# Designing a Three-Helix Binder Against a Brassica F-box Associated Domain

The target is an F-box associated domain-containing protein from Brassica. F-box proteins commonly help choose which proteins a cell tags for breakdown.

Target sequence: MNCLCVVENVIYACFKSSGLMWFDTKLKLWRRLVDSDGKVIFYSFNAEKMAEYEGKLAVFWSQINTDHALMKMDIRCRMIALDRVGEEIRGKMSGLVLWPHVRMTLL

The binder is a 69-residue minibinder.

Starting design: NSAYEEFIKQIKRKLKKYYKRRKKAIKKSGKSKKEKKKLLKRAKKAFKRRNKDLSESSEENFYKMLRNQ

The predicted pose of the binder on its target:
């Protein structure tokens, strides 16, 4: 497990090989975060940090940029809107990737 | 000590780190001393409840997660 965050009393965690999950307190088990179509929200990247921002889940990771001779590290961010539908929580990936200007102020 | 027990310990460790960050954020806020005290009390109560809930998490679910990597 790489990171953990709480949004509106729900625990979210990122597991290296299982992706983004939330803890169902009624069932006492971890469930995968799915979108409105029931599809698992995959991260092909290892989330390094998560934070709450305006009721959403902000997910941060680093990625090596090989376009430059120095092999620089880029920090990337995705926002996930969260919605409770019945007994489940559904996520929606934002179209916006908050790039370098979402600096460490959200951490 | 089972793999499940180590998993629970690791989650609780991460939850404790989150709780410490939450406390620091409350202390650094521009809220009154009275409001900060109230928020810190709520944060502590939530931390204790979440620890209990995680300790009660399904062991079967854990092993299913392990297999479905």
């Amino acid at each position: 497990m790489n990171c953990l965050c709480v949004v509106e009393n729900v625990i979210y965690a990122c597991f290296k090989s299982s992706g983004l999950m939330w803890f169902d307190t009624k069932l006492k088990l971890w469930r995968r975060l799915v979108d409105s179509d029931g599809k698992v929200i995959f991260y092909s990247f290892n989330a390094e940090k998560m934070a709450e921002y305006e009721g959403k889940l902000a997910v941060f990771w680093s990625q090596i940029n090989t376009d430059h001779a120095l092999m620089k590290m880029d920090i990337r961010c995705r926002m996930i809107a969260l919605d409770r539908v019945g007994e489940e929580i559904r996520g929606k990936m934002s179209g916006l990737v908050l790039w370098p200007h979402v600096r460490m102020t959200l951490l | 000590n089972s793999a499940y027990e180590e998993f629970i310990k690791q989650i609780k460790r991460k939850l404790k780190k989150y709780y410490k960050r939450r406390k620091k954020a409350i202390k650094k806020s521009g809220k009154s001393k009275k409001e900060k005290k109230k928020l810190l009390k709520r944060a502590k109560k939530a931390f204790k409840r979440r620890n209990k809930d995680l300790s009660e998490s399904s062991e079967e679910n854990f092993y299913k997660m392990l297999r479905n990597q």

It forms three helices, and all three meet the target. On helix 1, Phe7 packed against the target's Phe15 and Trp30, Ile11 against Met1 and Trp30, and Tyr18 against Leu4, Cys5 and Val6. On helix 2, Arg50 reached Val6, Ile11 and Asn9, Leu54 sat against Ile11, Phe23 and Trp30, and Asp53 and Glu56 both formed salt bridges with Lys28. On helix 3, Asn61 bonded to the backbone of Trp30, and Met65 nestled among Phe15, Met21 and Trp30. The site is therefore mostly greasy and aromatic, with one prominent positive charge.

Structures and binding effects alike were computed by a prediction model; nothing here was measured. Each mutant was built on the current lead, the best-ranked design so far.

## 1. I11E/R50W/D53W/Q69H

This mutant changed four binder residues. Ile11 packed on the target's Met1 and Trp30, Arg50 touched Val6 and Ile11 and hydrogen-bonded to Asn9, and Asp53 paired with Lys28. Gln69, in the tail, had no lasting contact.

The mutant ranked far worse, so the starting design remained the lead. The model could not place the binder with confidence, which leaves no new contacts to read. One likely factor is I11E, which puts a charge where a greasy side chain had met Met1 and Trp30, but the four edits can't be separated.

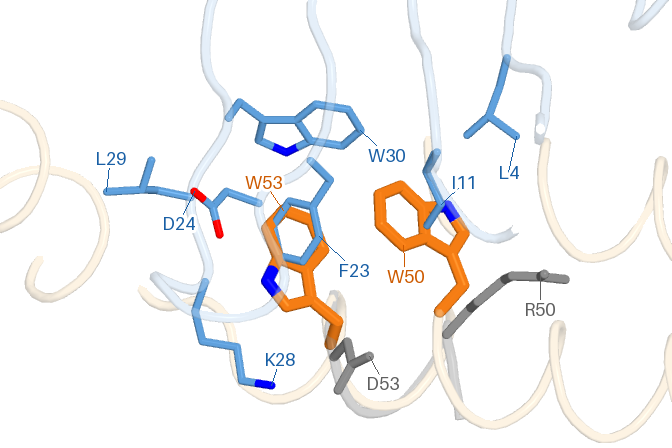
Close-up of R50W and D53W laid onto the earlier pose, near target residues Ile11, Phe23, Lys28 and Trp30; the old side chains are gray, the new ones orange and the target's residues blue. The close-ups each come from a single predicted structure, whose polar contacts are dashed; some don't hold up in repeat predictions, and the text doesn't count them.

## 2. K9R/R50L/N61Q/L66E

Lys9 and Leu66 had no steady contact with the target. Arg50 touched Val6 and Ile11 and bonded to Asn9, while Asn61 packed on Leu29 and bonded to the backbone of Trp30.

This mutant was predicted to bind better and became the current lead. Leu50 now packed on the target's Ile11, having given up the bond to Asn9. Gln61 kept the backbone bond and packed on Trp30 as well as Leu29. Binder Asp53 also gained contact with Thr25. Leucine probably suits a greasy neighbor like Ile11, though the gain belongs to the set.

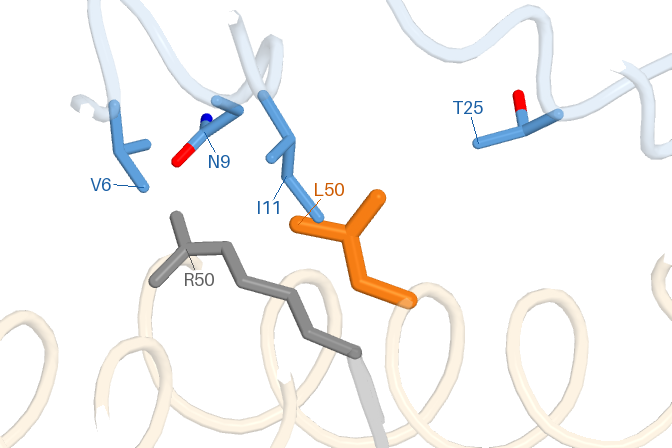
Close-up of R50L, with target residues Val6, Asn9, Ile11 and Thr25.

## 3. R22K

Arg22, on helix 1, made no steady contact in the current lead. The edit kept its positive charge on a different side chain.

The computed ranking was essentially unchanged, and the lead stayed in place. Lys22 did form a hydrogen bond to the target's Asn9, as did the binder's Tyr19. Polar bonds like these may add little because they replace bonds to water.

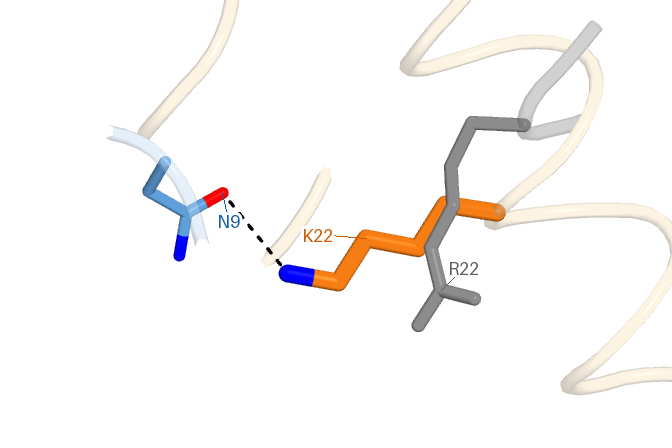
Close-up of R22K beside target residue Asn9.

## 4. I11A/K38R/R42K/Q61N

Ile11 packed on the target's Trp30, and Gln61 packed on Leu29 and Trp30 while bonding to Trp30's backbone. Lys38 and Arg42, on helix 2, touched nothing steadily.

The mutant came out level with the lead, which was kept. Ala11 packed on Met1 instead of Trp30. Asn61 held the backbone bond but packed only on Leu29. Elsewhere, the backbone of Met65 bonded to Ser18, and Asn68 packed on Ser17. Small losses and gains may have offset one another.

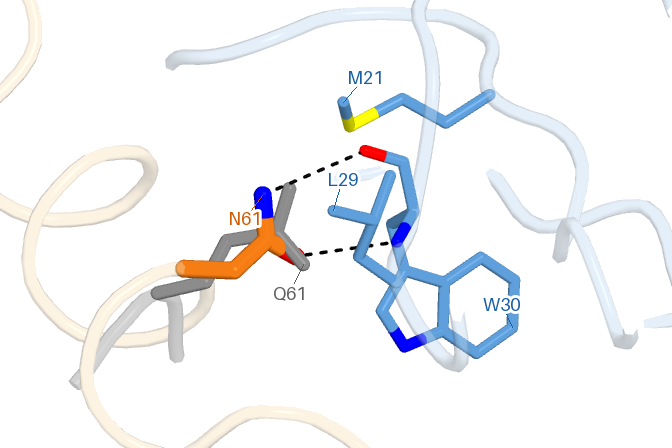
Close-up of Q61N, with target residues Met21, Leu29 and Trp30.

## 5. A46I

Ala46 sits on helix 2, where it packed on the target's Asn9. This single edit swapped it for a larger greasy residue.

It ranked better, and A46I was carried forward in a new lead. Ile46 still packed on Asn9, so the list of contacts doesn't explain the predicted gain. The larger side chain may simply cover more surface there.

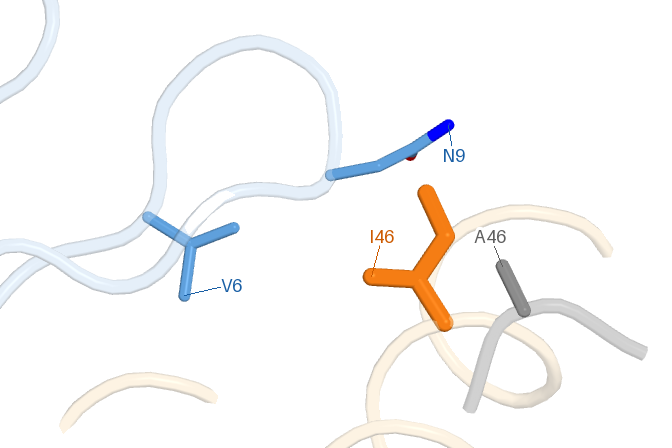
Close-up of A46I, with target residues Val6 and Asn9.

## 6. I11S/L54Y/E56D

All three residues touched the target. Ile11 packed on Met1 and Trp30, Leu54 on Ile11, Phe23 and Trp30, and Glu56 held a salt bridge with Lys28.

The combination was computed to be strongly unfavorable, and the lead was retained. No reliable placement emerged, so the new contacts are unknown. The bulkier, more polar tyrosine may fit poorly where Leu54 had packed, but any of the three could have contributed.

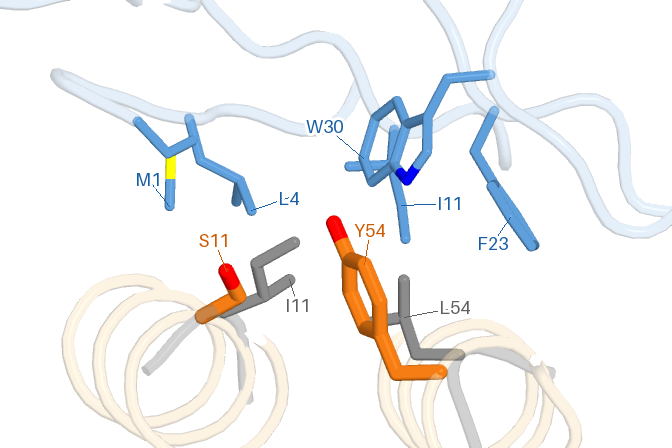
Close-up of I11S and L54Y laid onto the earlier pose, with target residues Met1, Ile11, Phe23 and Trp30.

## 7. F7Y/Y18A/R49Y/E56R

Phe7 packed on the target's Phe15. Tyr18 packed on Cys5 and Val6 and bonded to Val6's backbone, and Glu56 paired with Lys28. Arg49 had no steady contact.

A large predicted loss followed, and the lead did not change. The binder moved to a different part of the target: Tyr7 bonded to Glu48 and packed on Glu48, Lys49 and Phe60, while Ala18 and Tyr49 made only glancing contacts and Arg56 made none. E56R would set positive against positive at Lys28, a plausible contributor to the move.

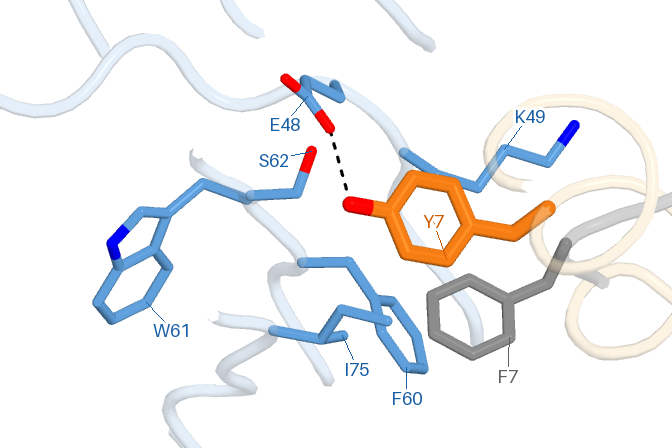
Close-up of F7Y in the new pose, with the old binder laid onto it and target residues Glu48, Lys49 and Phe60 shown.

## 8. R21M/L50V/D53S/Q61L

Leu50 packed on the target's Val6 and Ile11, and Asp53 on Thr25. Gln61 combined packing on Leu29 and Trp30 with a bond to Trp30's backbone. Arg21 was free of steady contacts.

This mutant ranked far worse and was set aside. Its pose was too uncertain to interpret. Leucine at 61 can't make the side-chain hydrogen bond that glutamine made, which may be part of the problem.

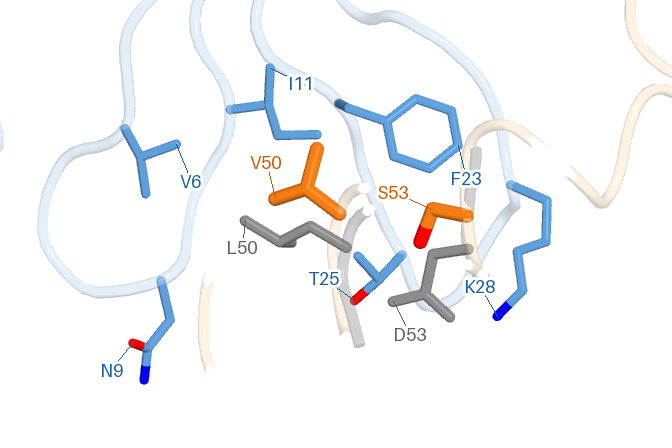
Close-up of L50V and D53S laid onto the earlier pose, with target residues Val6, Ile11, Phe23, Thr25 and Lys28.

## 9. K14S/R21F/L50R/L54K

Lys14 packed on the target's Met1, Leu50 on Val6 and Ile11, and Leu54 on Ile11, Phe23 and Trp30. Arg21 had no steady contact.

The edits together were predicted to bind much worse, leaving the lead as it was. Again the model settled on no dependable pose. L54K places a charge against greasy residues, a likely handicap. Arginine at 50 was present in the starting design, so it is a less obvious suspect.

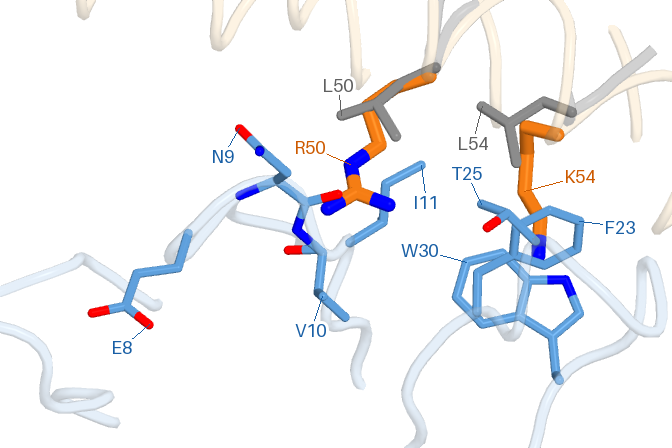
Close-up of L50R and L54K laid onto the earlier pose, with target residues Asn9, Ile11, Phe23 and Trp30.

## 10. F7W/S58E/M65N

Phe7 and Met65 both packed on the target's Phe15. Ser58, in the loop between helices 2 and 3, shared a backbone-to-backbone hydrogen bond with Lys28.

The result was a large predicted loss, with no change of lead. Yet Trp7 packed on Phe15 and Trp30, and Asn65 touched Phe15, Ser18 and Met21, with hydrogen bonds to Ser17 and Ser18. Glu58 only brushed Lys28. The contacts don't account for so steep a drop; a polar asparagine beside Phe15 and Met21 may be one cost.

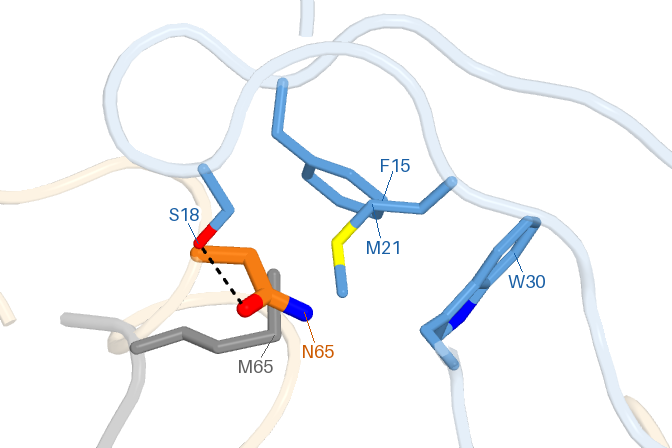
Close-up of M65N, with target residues Phe15, Ser18, Met21 and Trp30.

## 11. R42K

Arg42, on helix 2, made only a marginal contact with the target's Asn9. Lysine preserved the charge.

The ranking hardly moved, and the lead stood. Lys42 had no steady contact. With so little touching at this position, a swap between two positive residues would be expected to matter little.

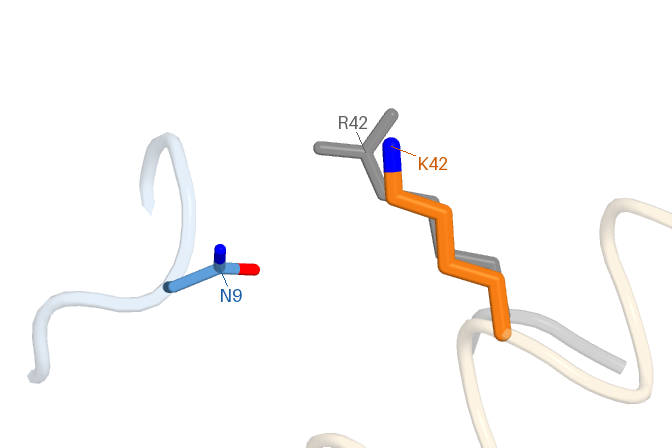
Close-up of R42K beside target residue Asn9.

## 12. M65Q

Met65, on helix 3, packed on the target's Phe15. This edit changed it alone, to a polar residue.

It ranked far worse, and the lead was kept. The model lost its confident placement of the binder. Because nothing else changed, the predicted loss can be assigned to this position: glutamine's polar end probably suits the greasy surroundings less well than methionine.

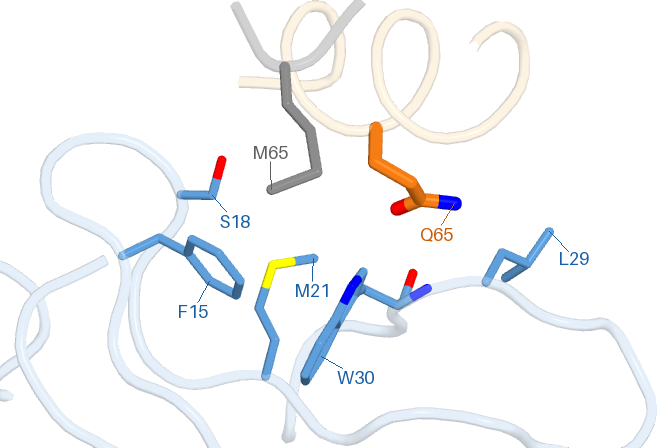
Close-up of M65Q laid onto the earlier pose, with target residues Phe15, Ser18, Met21 and Trp30.

## 13. K14Y/R21W/M65Y/Q69I

Lys14 packed on the target's Met1, Met65 on Phe15 and Gln69 on Ser17. Arg21 still had no steady contact.

The set was computed to be highly unfavorable and was not carried forward. The binder shifted. Tyr14 packed on Leu4, Cys5 and Val6, Ile69 on Lys16, and Trp21 on nothing. Tyr65 packed on Ser18 and Met21, but no longer on Phe15. Phe7 gained Met1 and Trp30, while Tyr18 lost Cys5 and its bond to Val6's backbone. The bulk of Tyr65 may have helped push the binder out of place.

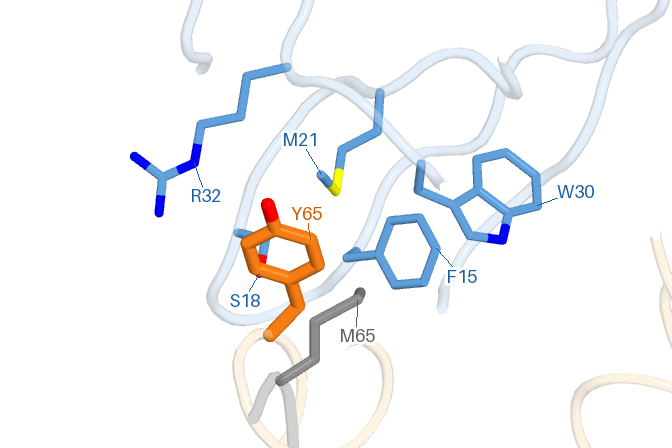
Close-up of M65Y, with target residues Phe15, Ser18, Met21 and Trp30.

## 14. Q10K/I11A/K64E

Gln10 grazed the target's Met1, and Ile11 packed on Met1 and Trp30. Lys64, on helix 3, made no steady contact.

This mutant ranked better and replaced the lead, with all three edits carried forward. The pose shifted: Lys10 bonded to Asn2's backbone and packed on Leu4, as did Ala11. Phe7 gained Asn2, Leu4 and Ala13. In exchange, Lys14 lost Met1, and Tyr18 lost Cys5 and its bond to Val6's backbone. The smaller alanine may have let helix 1 resettle, but the edits were not tested separately.

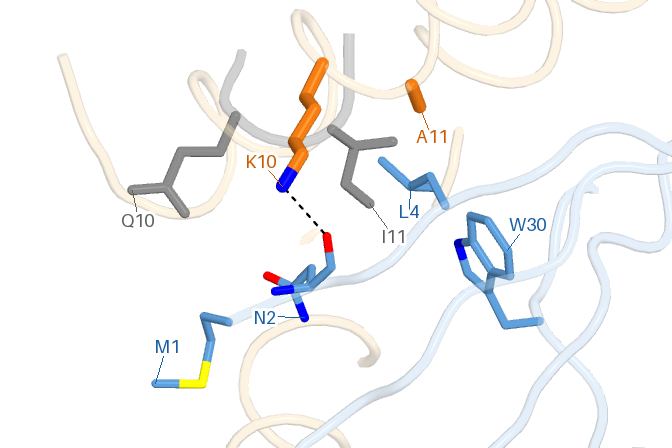
Close-up of Q10K and I11A, with target residues Met1, Asn2, Leu4 and Trp30.

## 15. L50I/E56I/Q61E/R67Y

In the shifted pose, Leu50 packed on the target's Thr25. Glu56 kept its salt bridge with Lys28, Gln61 its packing on Leu29 and Trp30 and its bond to Trp30's backbone. Arg67 lay loosely near Ser17.

The mutant was predicted to bind far worse, so the lead held. No trustworthy pose was found. E56I removes the charge that had balanced Lys28, a probable but unisolated cause.

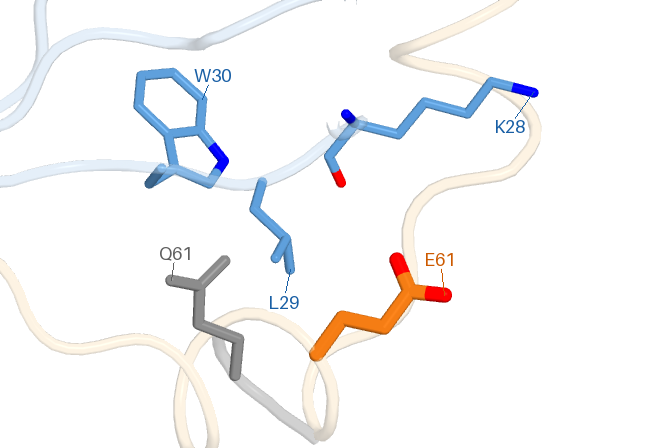
Close-up of Q61E laid onto the earlier pose, with target residues Lys28, Leu29 and Trp30.

## 16. D53T

Asp53, late in helix 2, packed on the target's Phe23, Thr25 and Lys28 and hydrogen-bonded to Thr25.

There was no meaningful predicted change, and the lead kept aspartate. Thr53 packed on the same three residues without the bond to Thr25. The similar size of the two side chains may explain why they rank alike.

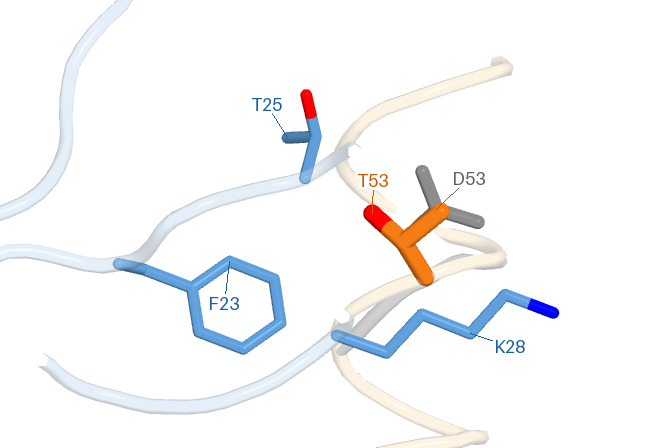
Close-up of D53T, with target residues Phe23, Thr25 and Lys28.

## 17. D53E

The same aspartate was exchanged for glutamate, which has the same charge on a longer side chain.

This edit ranked worse, and the lead was unchanged. Glu53 packed only on Thr25. Nearby, Leu50 lost Thr25 and Leu54 lost Phe23, while Glu66 lost a hydrogen bond to Asn2. The extra length probably fits this spot poorly, since the charge is the same.

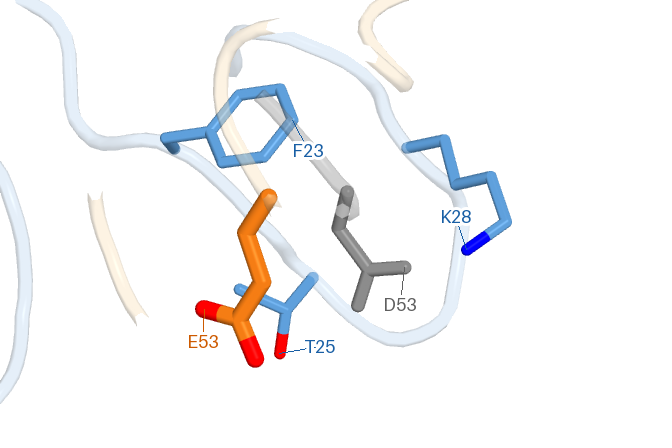
Close-up of D53E, with target residues Phe23, Thr25 and Lys28.

## 18. D53N/L54K/E56P/Q61D

Asp53 had the contacts just described. Leu54 packed on the target's Ile11 and Phe23, Glu56 paired with Lys28, and Gln61 held Leu29 and Trp30.

A large predicted loss resulted, and the mutant was dropped. The binder had no confident placement. Proline tends to disrupt helices, so E56P may have disturbed helix 2 itself, alongside whatever the other edits cost.

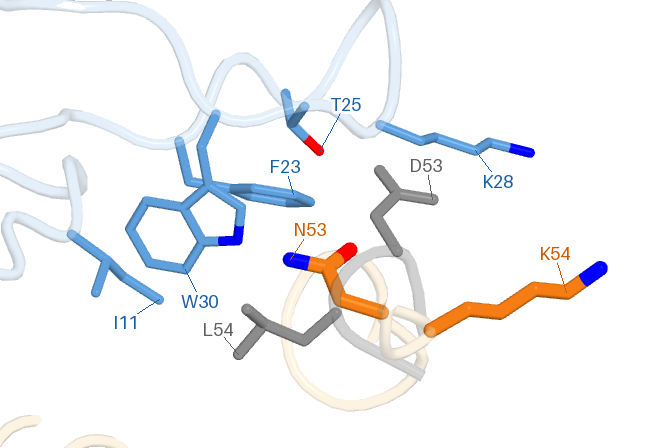
Close-up of D53N and L54K laid onto the earlier pose, with target residues Ile11, Phe23, Thr25 and Lys28.

## The best design

The best-ranked design was the lead set by Q10K/I11A/K64E, which also carries K9R/R50L/N61Q/L66E and A46I. It ranked far better than the starting design.

Final design: NSAYEEFIRKAKRKLKKYYKRRKKAIKKSGKSKKEKKKLLKRAKKIFKRLNKDLSESSEEQFYEMERNQ

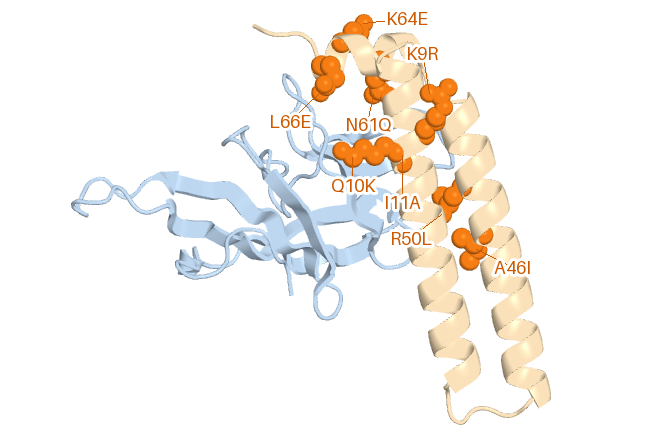
The whole final complex, with the target in pale blue, the binder in pale orange and the side chains that differ from the start as orange spheres.

## What this target wants from a binder

The predictions favor greasy side chains against the target's greasy surface. Binder position 65 gives the clearest case: methionine sits among Phe15, Met21 and Trp30, and glutamine alone brought a large predicted loss. Asparagine and tyrosine there also appeared only in losing sets. Phe7 and Leu54 look similarly worth keeping, though their replacements were never tested alone. Isoleucine at 46 was favored over alanine by itself, while leucine at 50 arrived within a winning group.

Lys28 calls for a negative partner. Glu56 supplies it, and every set that replaced it, even with aspartate, ranked far worse. At 53, size seems to matter more than charge: aspartate and threonine ranked alike, and the longer glutamate did worse.

Position 61 appears to want an uncharged polar side chain that can reach Trp30's backbone. Glutamine and asparagine both managed it, whereas leucine, glutamate and aspartate occurred only in losing mixtures. On helix 1, Lys10 and Ala11 accompany the favored pose near Asn2 and Leu4, but their separate shares are unknown.

At the edge, positions 22 and 42 tolerate either arginine or lysine. The main things to avoid are polar replacements at 65, extra length at 53 and, more tentatively, charge at 54 or the loss of Glu56.